Notes on a nanobody against the UPF0251 protein Mfer_0793

The target was Mfer_0793, a member of the UPF0251 family; the prefix UPF marks a family of uncharacterized proteins. The chain used may be only one domain of it. All structures and outcomes below were computed, not measured, and they could be wrong.

Target sequence: MPRPRRFRRVIEKPRVKSFGPCPPWATEEVVKMEIEELEAIRLKDYLGMKQEEAAKVMNVSQPTFHRILTSARSKIAEAIIEGKMIVVSGGKYIIEEKKYVCKKCKSEWPEEIKICPVCGCKGILHRGGGRFGRK

The binder was a nanobody, a single antibody domain that reaches its target mainly through three loops, CDR1 to CDR3. Its residues are numbered sequentially along the chain shown.

Starting binder sequence: QVQLQESGGGLVQPGGSLRLSCAASGSIYPRDPVGWYRQAPGKQREPVAISRYGEPPDYAEPVKGRFTISRDNAQNKVYLQMNSLKPEDTAVYYCWLYDLAYRTDSWGQGTQVTVSS

Modelled complex:
Amino acid sequence: MPRPRRFRRVIEKPRVKSFGPCPPWATEEVVKMEIEELEAIRLKDYLGMKQEEAAKVMNVSQPTFHRILTSARSKIAEAIIEGKMIVVSGGKYIIEEKKYVCKKCKSEWPEEIKICPVCGCKGILHRGGGRFGRK
Amino acid sequence: QVQLQESGGGLVQPGGSLRLSCAASGSIYPRDPVGWYRQAPGKQREPVAISRYGEPPDYAEPVKGRFTISRDNAQNKVYLQMNSLKPEDTAVYYCWLYDLAYRTDSWGQGTQVTVSS
Repeated sequence: MPRPRRFRRVIEKPRVKSFGPCPPWATEEVVKMEIEELEAIRLKDYLGMKQEEAAKVMNVSQPTFHRILTSARSKIAEAIIEGKMIVVSGGKYIIEEKKYVCKKCKSEWPEEIKICPVCGCKGILHRGGGRFGRK
Repeated sequence: QVQLQESGGGLVQPGGSLRLSCAASGSIYPRDPVGWYRQAPGKQREPVAISRYGEPPDYAEPVKGRFTISRDNAQNKVYLQMNSLKPEDTAVYYCWLYDLAYRTDSWGQGTQVTVSS
């Protein structure tokens, strides 16, 4: 019996979609990074997860996770060494909608929280509007 | 989802000490916030001690100088050293972990700490 095709899962979208030399007009060269490539960097290199656990978070096989991560690392290296702009866009993935955001550190959460787990700030905003969006 | 289990609670006299331990069923990564909350009878659960990456631990005012949080990420454990215990420290103490990979929290079952003559 055929299984449904699995989509790559991204838990956290980028806070910004461009990174590069300053001033930004110093280069016209762009390295395009897919959103799931940034997610692989977040899980493995930022959070320090073991590869097998990070692959589970993304709903991919370990070989697929390794290929995504290797590509992401190569793109970051190219941008840094050659002075290019990174633009994060595209990719084929499923992402959980984030409804709440920390006013101070801008971390985002799918479920209501009272205090930001990352920075301890009590200023939690509901994306999309006030009291009607609190739950 | 990481599961948490507290131990080390019990009955102790005022001025005594206890060390709470929290064992995690999976990896605790350095950037994951960890901490201890407590809930006294008839009160809301409140934070006691929170360890955040790159920052000094954050302690509730009533416990500053008396309680010390520590974490052993290699062994997936979190500790709370409680010294100079007072009757008002009587509560159920909960281990807490925020899983940054999934953006969700985990809670232990709680361990009772009773400070009484």

The site on the target combined three kinds of surface. A helical part offered Arg42, Tyr46, Leu47, Glu53 and Val57, with Gly48, Met49 and Lys50 in the adjoining loop. A short strand carried Glu108 and Trp109. Loops supplied Ile11, Glu12, Pro110 and the stretch from Ile113 to Gly120. The site was therefore largely greasy, with charges of both signs scattered through it.

In the starting model, CDR1 of the binder lay over the helical part: Tyr29 against target Gly48 and Met49, Arg31 against target Tyr46 and Leu47. Binder Pro33 and Trp96 met target Pro117. The rest of CDR3 ran across Arg42, Leu47 and Trp109, and binder Arg103 formed a salt bridge with target Glu12.

Each candidate below carried one or two mutations and was compared with the parent, meaning the best design up to that point.

(1) The first candidate combined Arg52→Lys in CDR2 with Arg103→His in CDR3. Binding-wise, the double variant was predicted to be impaired, so the parent stayed. Arg52 had only grazed the target's 115–120 loop, and Lys52 made no lasting contact. Arg103 had lain on target Ile11, Trp109 and Pro110 while pairing with Glu12; His103 kept only Glu12, through a hydrogen bond. Histidine is smaller and more weakly basic than arginine, which may have cost contact here, but the whole binder also shifted and the two mutations cannot be separated.

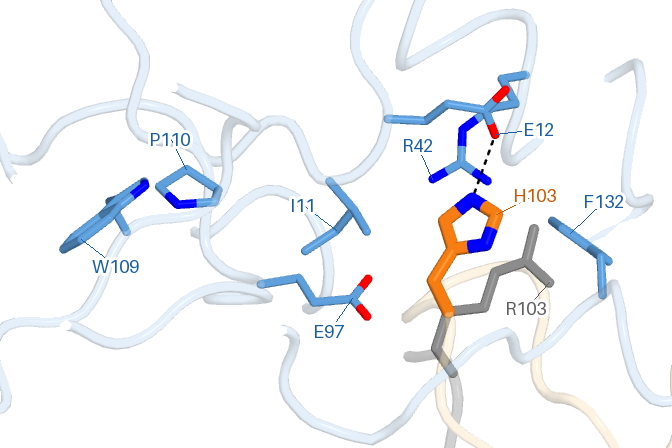
Close-up of Arg103→His, with the old side chain gray, the new one orange and target residues, including Glu12, Trp109 and Pro110, blue. Here and below, any dashes link polar atoms that lie close in one sampled model; the discussion ignores those that don't recur across predictions.

(2) The next candidate carried Trp96→Glu in CDR3. Assuming the binder acquired Trp96→Glu, the complex with the target was expected to be less stable, and the parent was kept. Trp96 had rested on target Pro117; Glu96 touched nothing steadily. The binder moved, and Pro33 and Tyr98 lost their contacts with Pro117 too, as did Tyr98 with Trp109. A likely reason is that a charged side chain is a poor substitute for a large aromatic one beside a proline.

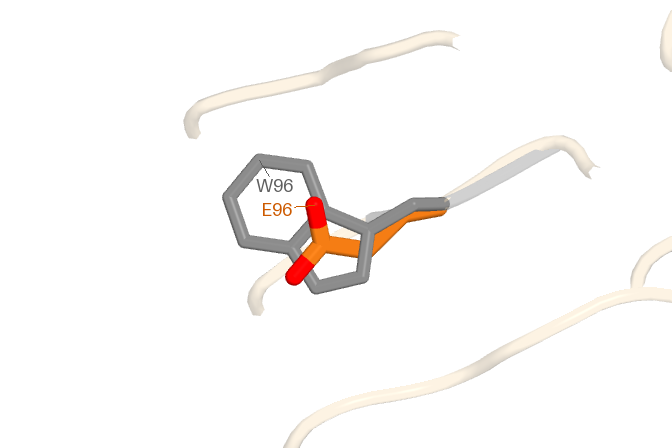
Close-up of Trp96→Glu, with the old binder laid onto the new pose and no target residue near enough to be drawn.

(3) This candidate paired Leu100→Met with Arg103→Lys, both in CDR3. Together, Leu100→Met and Arg103→Lys probably improved binding, by prediction, and the double variant became the new parent. Residue 100 kept its backbone hydrogen bond to target Arg42 and its place on Leu47, but exchanged Trp109 for Val118. Lys103 kept the salt bridge with Glu12 and the contact with Ile11, while giving up Trp109 and Pro110. Binder Ser27 also gained a hydrogen bond to target Glu53. Both changes preserved the character of the side chain, greasy in one case and positive in the other; which of them helped is unknown.

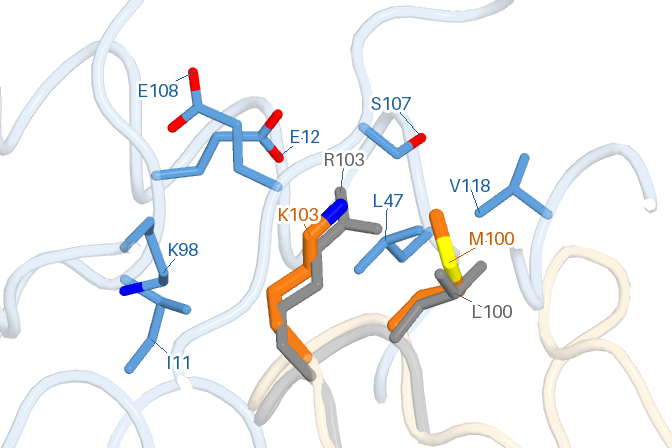
Close-up of Leu100→Met and Arg103→Lys, with target residues including Glu12, Leu47, Glu108 and Val118.

(4) Here two CDR1 residues changed, Tyr29→Thr and Arg31→Leu. Binding-wise, the double variant was predicted to be severely impaired, and the parent stood. In the parent, Tyr29 lay on target Gly48 and Met49 and hydrogen-bonded to Glu53 and to the backbone of Lys50. Arg31 hydrogen-bonded to Tyr46, both side chain and backbone, and covered Leu47. The model could not place the variant reliably, so no new contacts can be read. Leucine cannot form side-chain hydrogen bonds and threonine has no ring, so both mutations may have contributed.

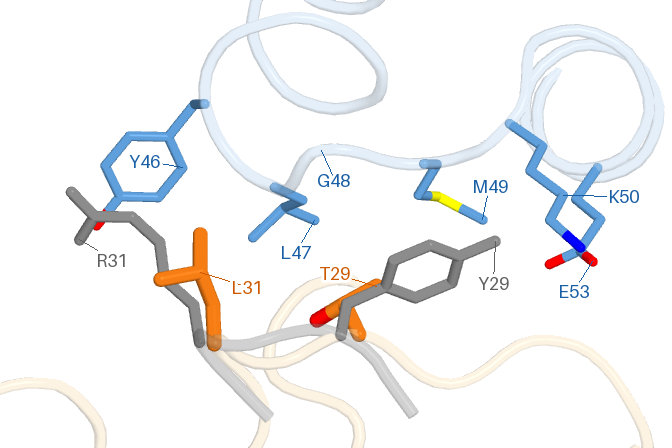
Close-up of Tyr29→Thr and Arg31→Leu, with the variant laid onto the parent's pose and target residues from Tyr46 to Glu53.

(5) The mutations were Arg31→Glu in CDR1 and Arg52→Ile in CDR2. Assuming the binder acquired both, the complex with the target was predicted to be far less stable, and the parent was retained. Arg31 had its bonds to target Tyr46, while Arg52 now hydrogen-bonded to the backbone of Pro117 and lay against Cys119. Again no trustworthy placement emerged. One mutation reversed a charge and the other removed all side-chain hydrogen bonding, a plausible double loss that cannot be divided between them.

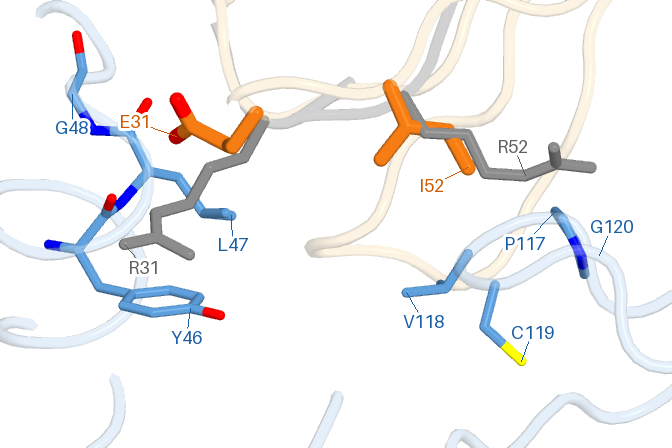
Close-up of Arg31→Glu and Arg52→Ile, with the variant laid onto the parent's pose and target residues including Tyr46, Leu47, Pro117 and Cys119.

(6) Tyr29→Thr was then tested alone. Tyr29→Thr probably impaired binding, according to the model, and was not carried forward. Tyr29 had touched target Gly48 and Met49 and hydrogen-bonded to Glu53 and the Lys50 backbone. Thr29 kept none of this and met only Leu47. The likely cause is size: threonine has a hydroxyl group but lacks tyrosine's reach and its aromatic ring.

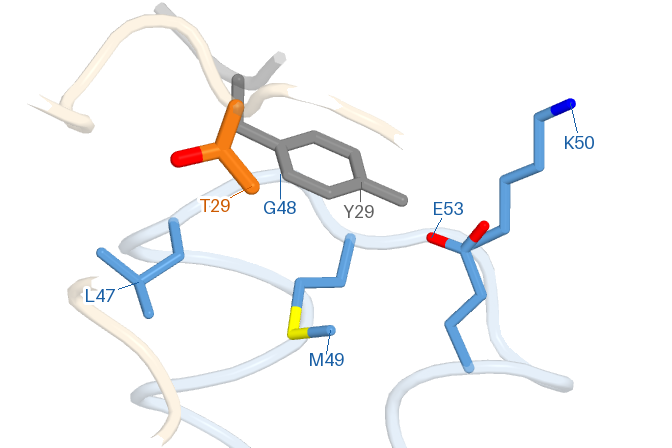
Close-up of Tyr29→Thr, with target residues Leu47, Gly48, Met49, Lys50 and Glu53.

(7) The neighboring CDR1 residue was altered next, by Pro30→Met. Binding-wise, the Pro30→Met variant was predicted to be impaired, leaving the parent in place. Pro30 had made only slight contact with target Leu47, and Met30 found no steady partner. The losses appeared elsewhere: Ser27 to Glu53, Pro33 to Pro117, and Arg52 to the Pro117 backbone. Perhaps the longer side chain, with nothing to rest on, disturbed its surroundings, but the contacts do not prove it.

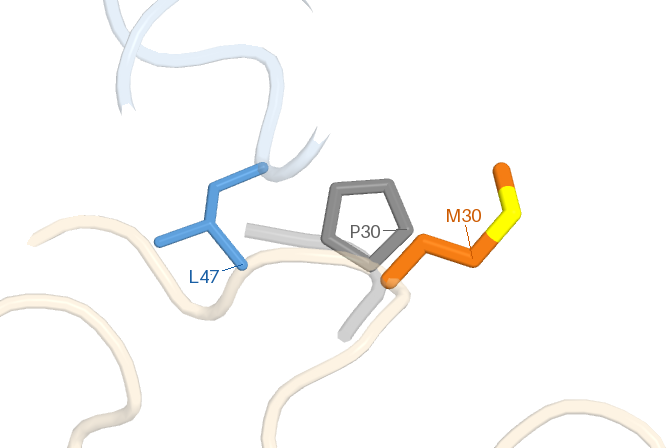
Close-up of Pro30→Met, with target residue Leu47.

(8) This candidate carried Thr104→Arg in CDR3. Assuming the binder acquired Thr104→Arg, the complex with the target was predicted to be more stable, and the variant became the parent. Neither Thr104 nor Arg104 showed a steady contact of its own. Nearby, Met100 now reached target Trp109 and Lys103 hydrogen-bonded to the backbone of Glu108, while Trp96 let go of Pro117. These exchanges offer no clear reason for the gain.

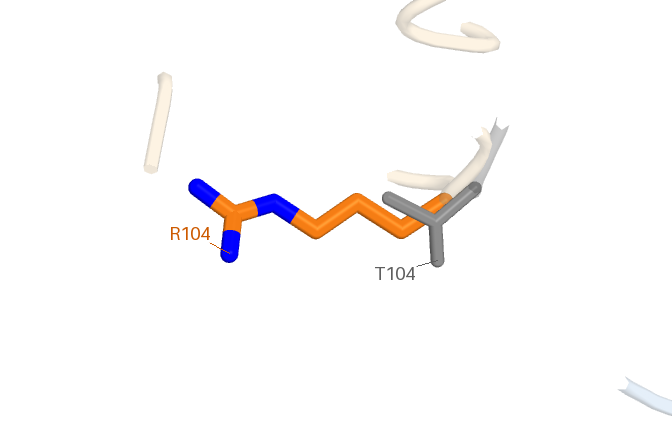
Close-up of Thr104→Arg, with no target residue near enough to be drawn.

(9) Position 29 was revisited with Tyr29→Ile. Tyr29→Ile probably impaired binding, by prediction, and the parent stayed. Ile29 sat on target Leu47 and Met49 but lost Gly48 and the hydrogen bond to Glu53. Trp96 regained Pro117, yet Tyr98 and Met100 both left Trp109, and Lys103 lost the Glu108 backbone. Isoleucine is greasy enough for this surface but has no polar group with which to answer Glu53, which may explain the result.

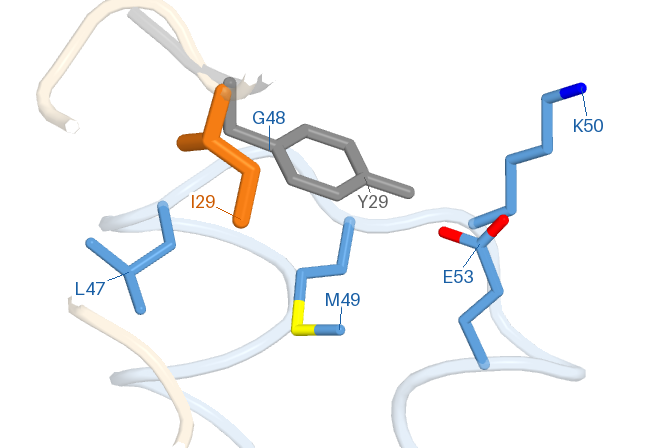
Close-up of Tyr29→Ile, with target residues Leu47, Gly48, Met49, Lys50 and Glu53.

(10) In CDR3, Lys103→Gln was tried. Binding-wise, the Lys103→Gln variant was predicted to be impaired and was set aside. Lys103 had touched target Ile11 and Trp109, paired with Glu12, and hydrogen-bonded to the backbone of Glu108. Gln103 still lay on Ile11 and Trp109, added Pro110, and hydrogen-bonded to target Lys98 instead. The probable cost was electrostatic: glutamine is uncharged and cannot form a salt bridge with Glu12.

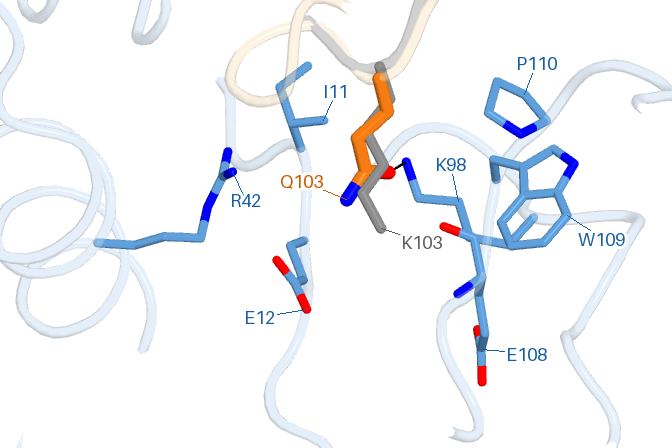
Close-up of Lys103→Gln, with target residues including Ile11, Glu12, Lys98, Glu108 and Trp109.

(11) The candidate combined Tyr29→Thr with Lys103→Gln. Assuming the binder acquired both, the complex with the target was predicted to be much less stable, and the parent remained. The mutations removed the tyrosine at target Gly48, Met49 and Glu53 and the positive charge at Glu12. No reliable placement resulted. Each mutation had already looked harmful alone, the first in an earlier parent, so a combined loss is a reasonable reading.

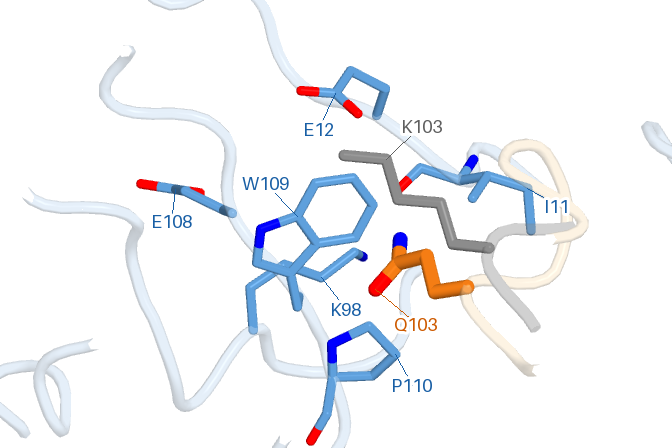
Close-up of Lys103→Gln in this double variant, laid onto the parent's pose, with target residues including Glu12, Glu108 and Trp109.

(12) The CDR1 mutation Pro33→Met followed. Pro33→Met probably impaired binding, in the model's view, and was dropped. Met33 still lay on target Pro117, just as Pro33 had. What disappeared was nearby: the hydrogen bond from Arg52 to the Pro117 backbone, and the contacts of Met100 with Trp109 and Val118. Methionine is longer and more flexible than proline, which may have unsettled these neighbors.

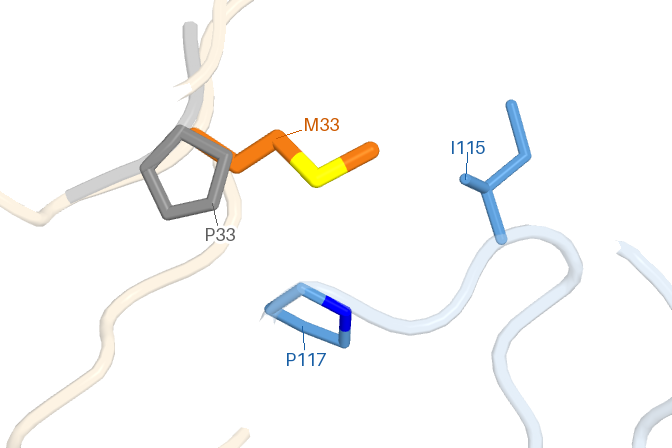
Close-up of Pro33→Met, with target residues Ile115 and Pro117.

(13) In CDR2, Arg52→Phe was tested alone. Binding-wise, the Arg52→Phe variant was predicted to be severely impaired, so the parent was kept. Arg52 had hydrogen-bonded to the backbone of target Pro117 and rested on Cys119. Phe52 touched Gly120 instead, and Met100 lost Val118. Phenylalanine has no side-chain group able to hydrogen-bond, so the bond to the Pro117 backbone could not be replaced.

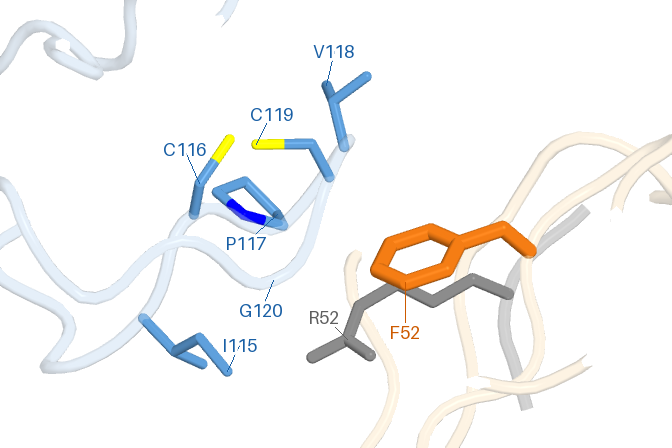
Close-up of Arg52→Phe, with target residues from Ile115 to Gly120.

(14) A small change followed in CDR3, Ala101→Gly. Assuming the binder acquired Ala101→Gly, the complex with the target was predicted to be about as stable as before, and the parent was retained. Ala101 had hydrogen-bonded to target Arg42 through its own backbone and touched Met49. Gly101 kept the first and lost the second. Since glycine still has the backbone groups, the surviving bond may account for the small effect.

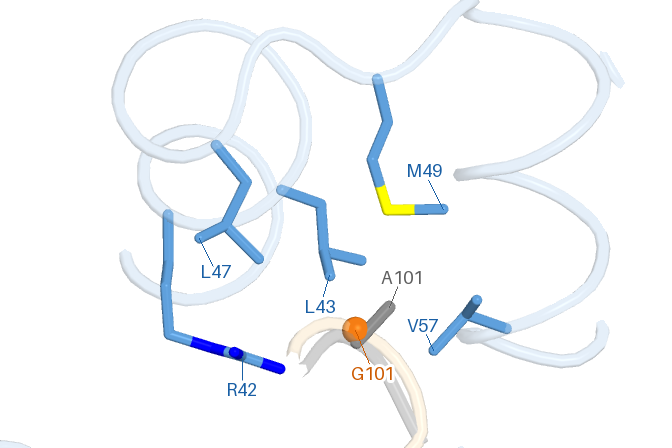
Close-up of Ala101→Gly, with target residues including Arg42, Leu47 and Met49.

(15) Position 30 was changed again, this time by Pro30→Gly. Pro30→Gly probably improved binding, by prediction, and the variant became the new parent. Gly30 itself made no steady contact, and Pro30 had made hardly any. Trp96 returned to target Pro117, Tyr98 moved from Trp109 to Ile113, and Lys103 settled against Glu12 but lost the Glu108 backbone; Met100 also left Trp109. Glycine may let CDR1 adjust more freely, but the contacts do not settle the matter.

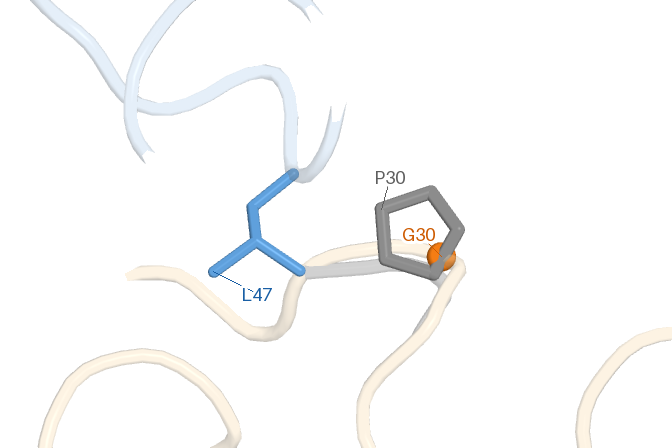
Close-up of Pro30→Gly, with target residue Leu47.

(16) Near the end of CDR3, Asp105→Tyr was introduced. Binding-wise, the Asp105→Tyr variant was predicted to be severely impaired, and the parent stayed. Asp105 had touched only target Ile113. Tyr105 reached Trp109, Glu111, Ile113 and Pro117, and its backbone hydrogen-bonded to Glu111. Yet Tyr29 lost the Lys50 backbone, Tyr98 lost Ile113 and Lys103 lost Trp109. The large ring may have crowded its neighbors; more contact at one position did not mean a better complex.

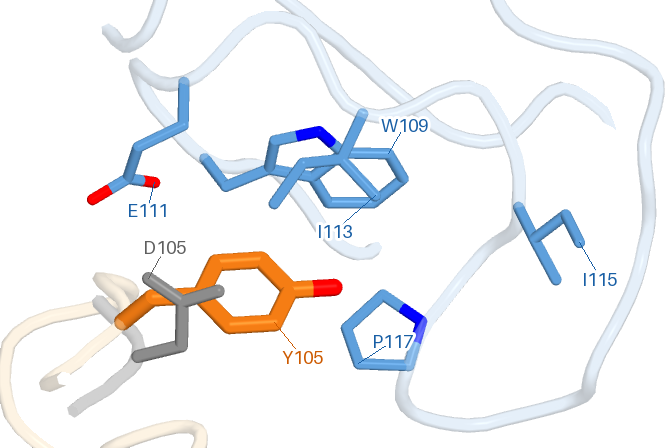
Close-up of Asp105→Tyr, with target residues Trp109, Glu111, Ile113, Ile115 and Pro117.

(17) The CDR3 mutation here was Tyr98→Ile. Assuming the binder acquired Tyr98→Ile, the complex with the target was predicted to be far less stable, and the parent was kept. Tyr98 had lain on target Ile113 and Pro117; Ile98 kept Pro117 but took Trp109 in place of Ile113. Trp96 lost Pro117, and Arg104 lost a salt bridge with Glu96 that it held in the parent. Isoleucine is smaller and has no aromatic ring, so it probably filled this greasy patch less well.

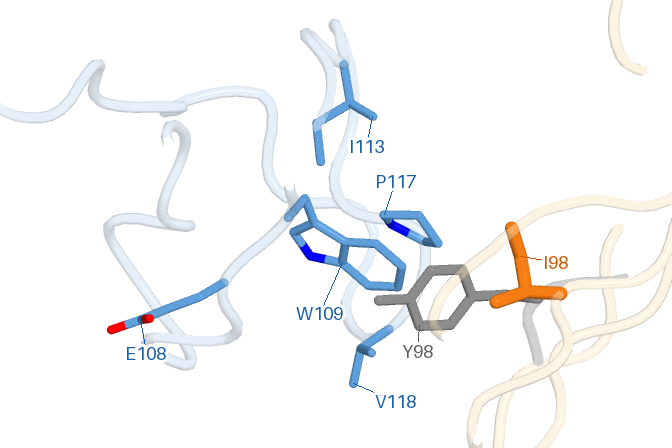
Close-up of Tyr98→Ile, with target residues Glu108, Trp109, Ile113, Pro117 and Val118.

(18) The last candidate carried Tyr29→Asp. Tyr29→Asp probably impaired binding severely, by prediction, and was rejected. Tyr29 had its usual contacts with target Gly48 and Met49 and its hydrogen bonds to Glu53 and the Lys50 backbone. No dependable placement was found for the variant. Aspartate is small and negative, and so would be expected to sit poorly near Glu53.

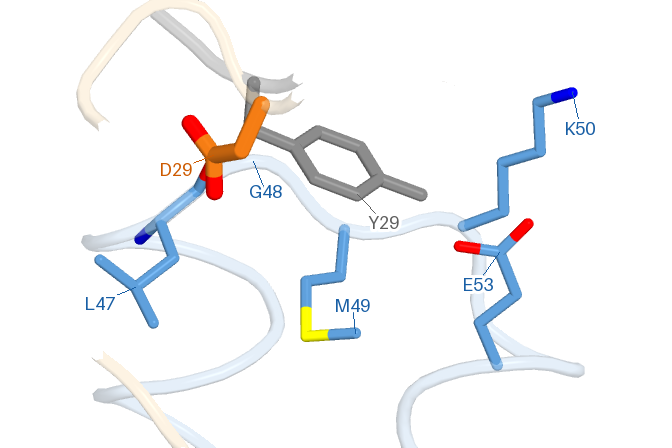
Close-up of Tyr29→Asp, with the variant laid onto the parent's pose and target residues from Leu47 to Glu53.

The best design was therefore the parent from candidate 15, carrying Pro30→Gly, Leu100→Met, Arg103→Lys and Thr104→Arg. It was predicted to be far better than the starting binder, with a confidently modelled interface. In it, Arg104 formed salt bridges with target Glu96 and Glu111.

Final binder sequence: QVQLQESGGGLVQPGGSLRLSCAASGSIYGRDPVGWYRQAPGKQREPVAISRYGEPPDYAEPVKGRFTISRDNAQNKVYLQMNSLKPEDTAVYYCWLYDMAYKRDSWGQGTQVTVSS

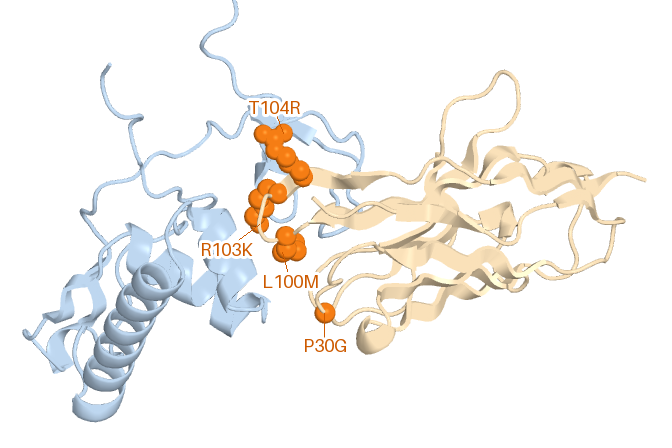
The whole final complex, with the target pale blue, the binder pale orange and the side chains that differ from the start shown as orange spheres.

What does this target want from a binder? At the helical part, the predictions favor a tyrosine at position 29, which combines an aromatic ring for Gly48 and Met49 with a hydroxyl group for Glu53 and the Lys50 backbone. Threonine, isoleucine and aspartate each lost ground there. Arginine at 31 appears useful against Tyr46, though it was only ever changed alongside another residue. Position 30 barely touched the target, yet glycine was favored over proline, and methionine was not.

Around Pro117, the predictions favor Trp96, Tyr98 and Pro33: broad or rigid greasy side chains, not a charge at 96, isoleucine at 98 or methionine at 33. Arginine at 52 suits the Pro117 backbone, and phenylalanine there was strongly disfavored; lysine and isoleucine were seen only in pairs.

Opposite Glu12, position 103 wants a positive charge. Lysine served well, although its gain over arginine came together with methionine at 100, and neutral glutamine fared worse. Arginine at 104 was favored, plausibly because acidic Glu96 and Glu111 lie within its reach. Position 101 tolerated glycine, while a bulky tyrosine at 105 was best avoided. In general, the predictions favor keeping aromatic side chains on the greasy patches and positive ones near the acids, and judging a mutation by what its neighbors lose as well as by what it touches.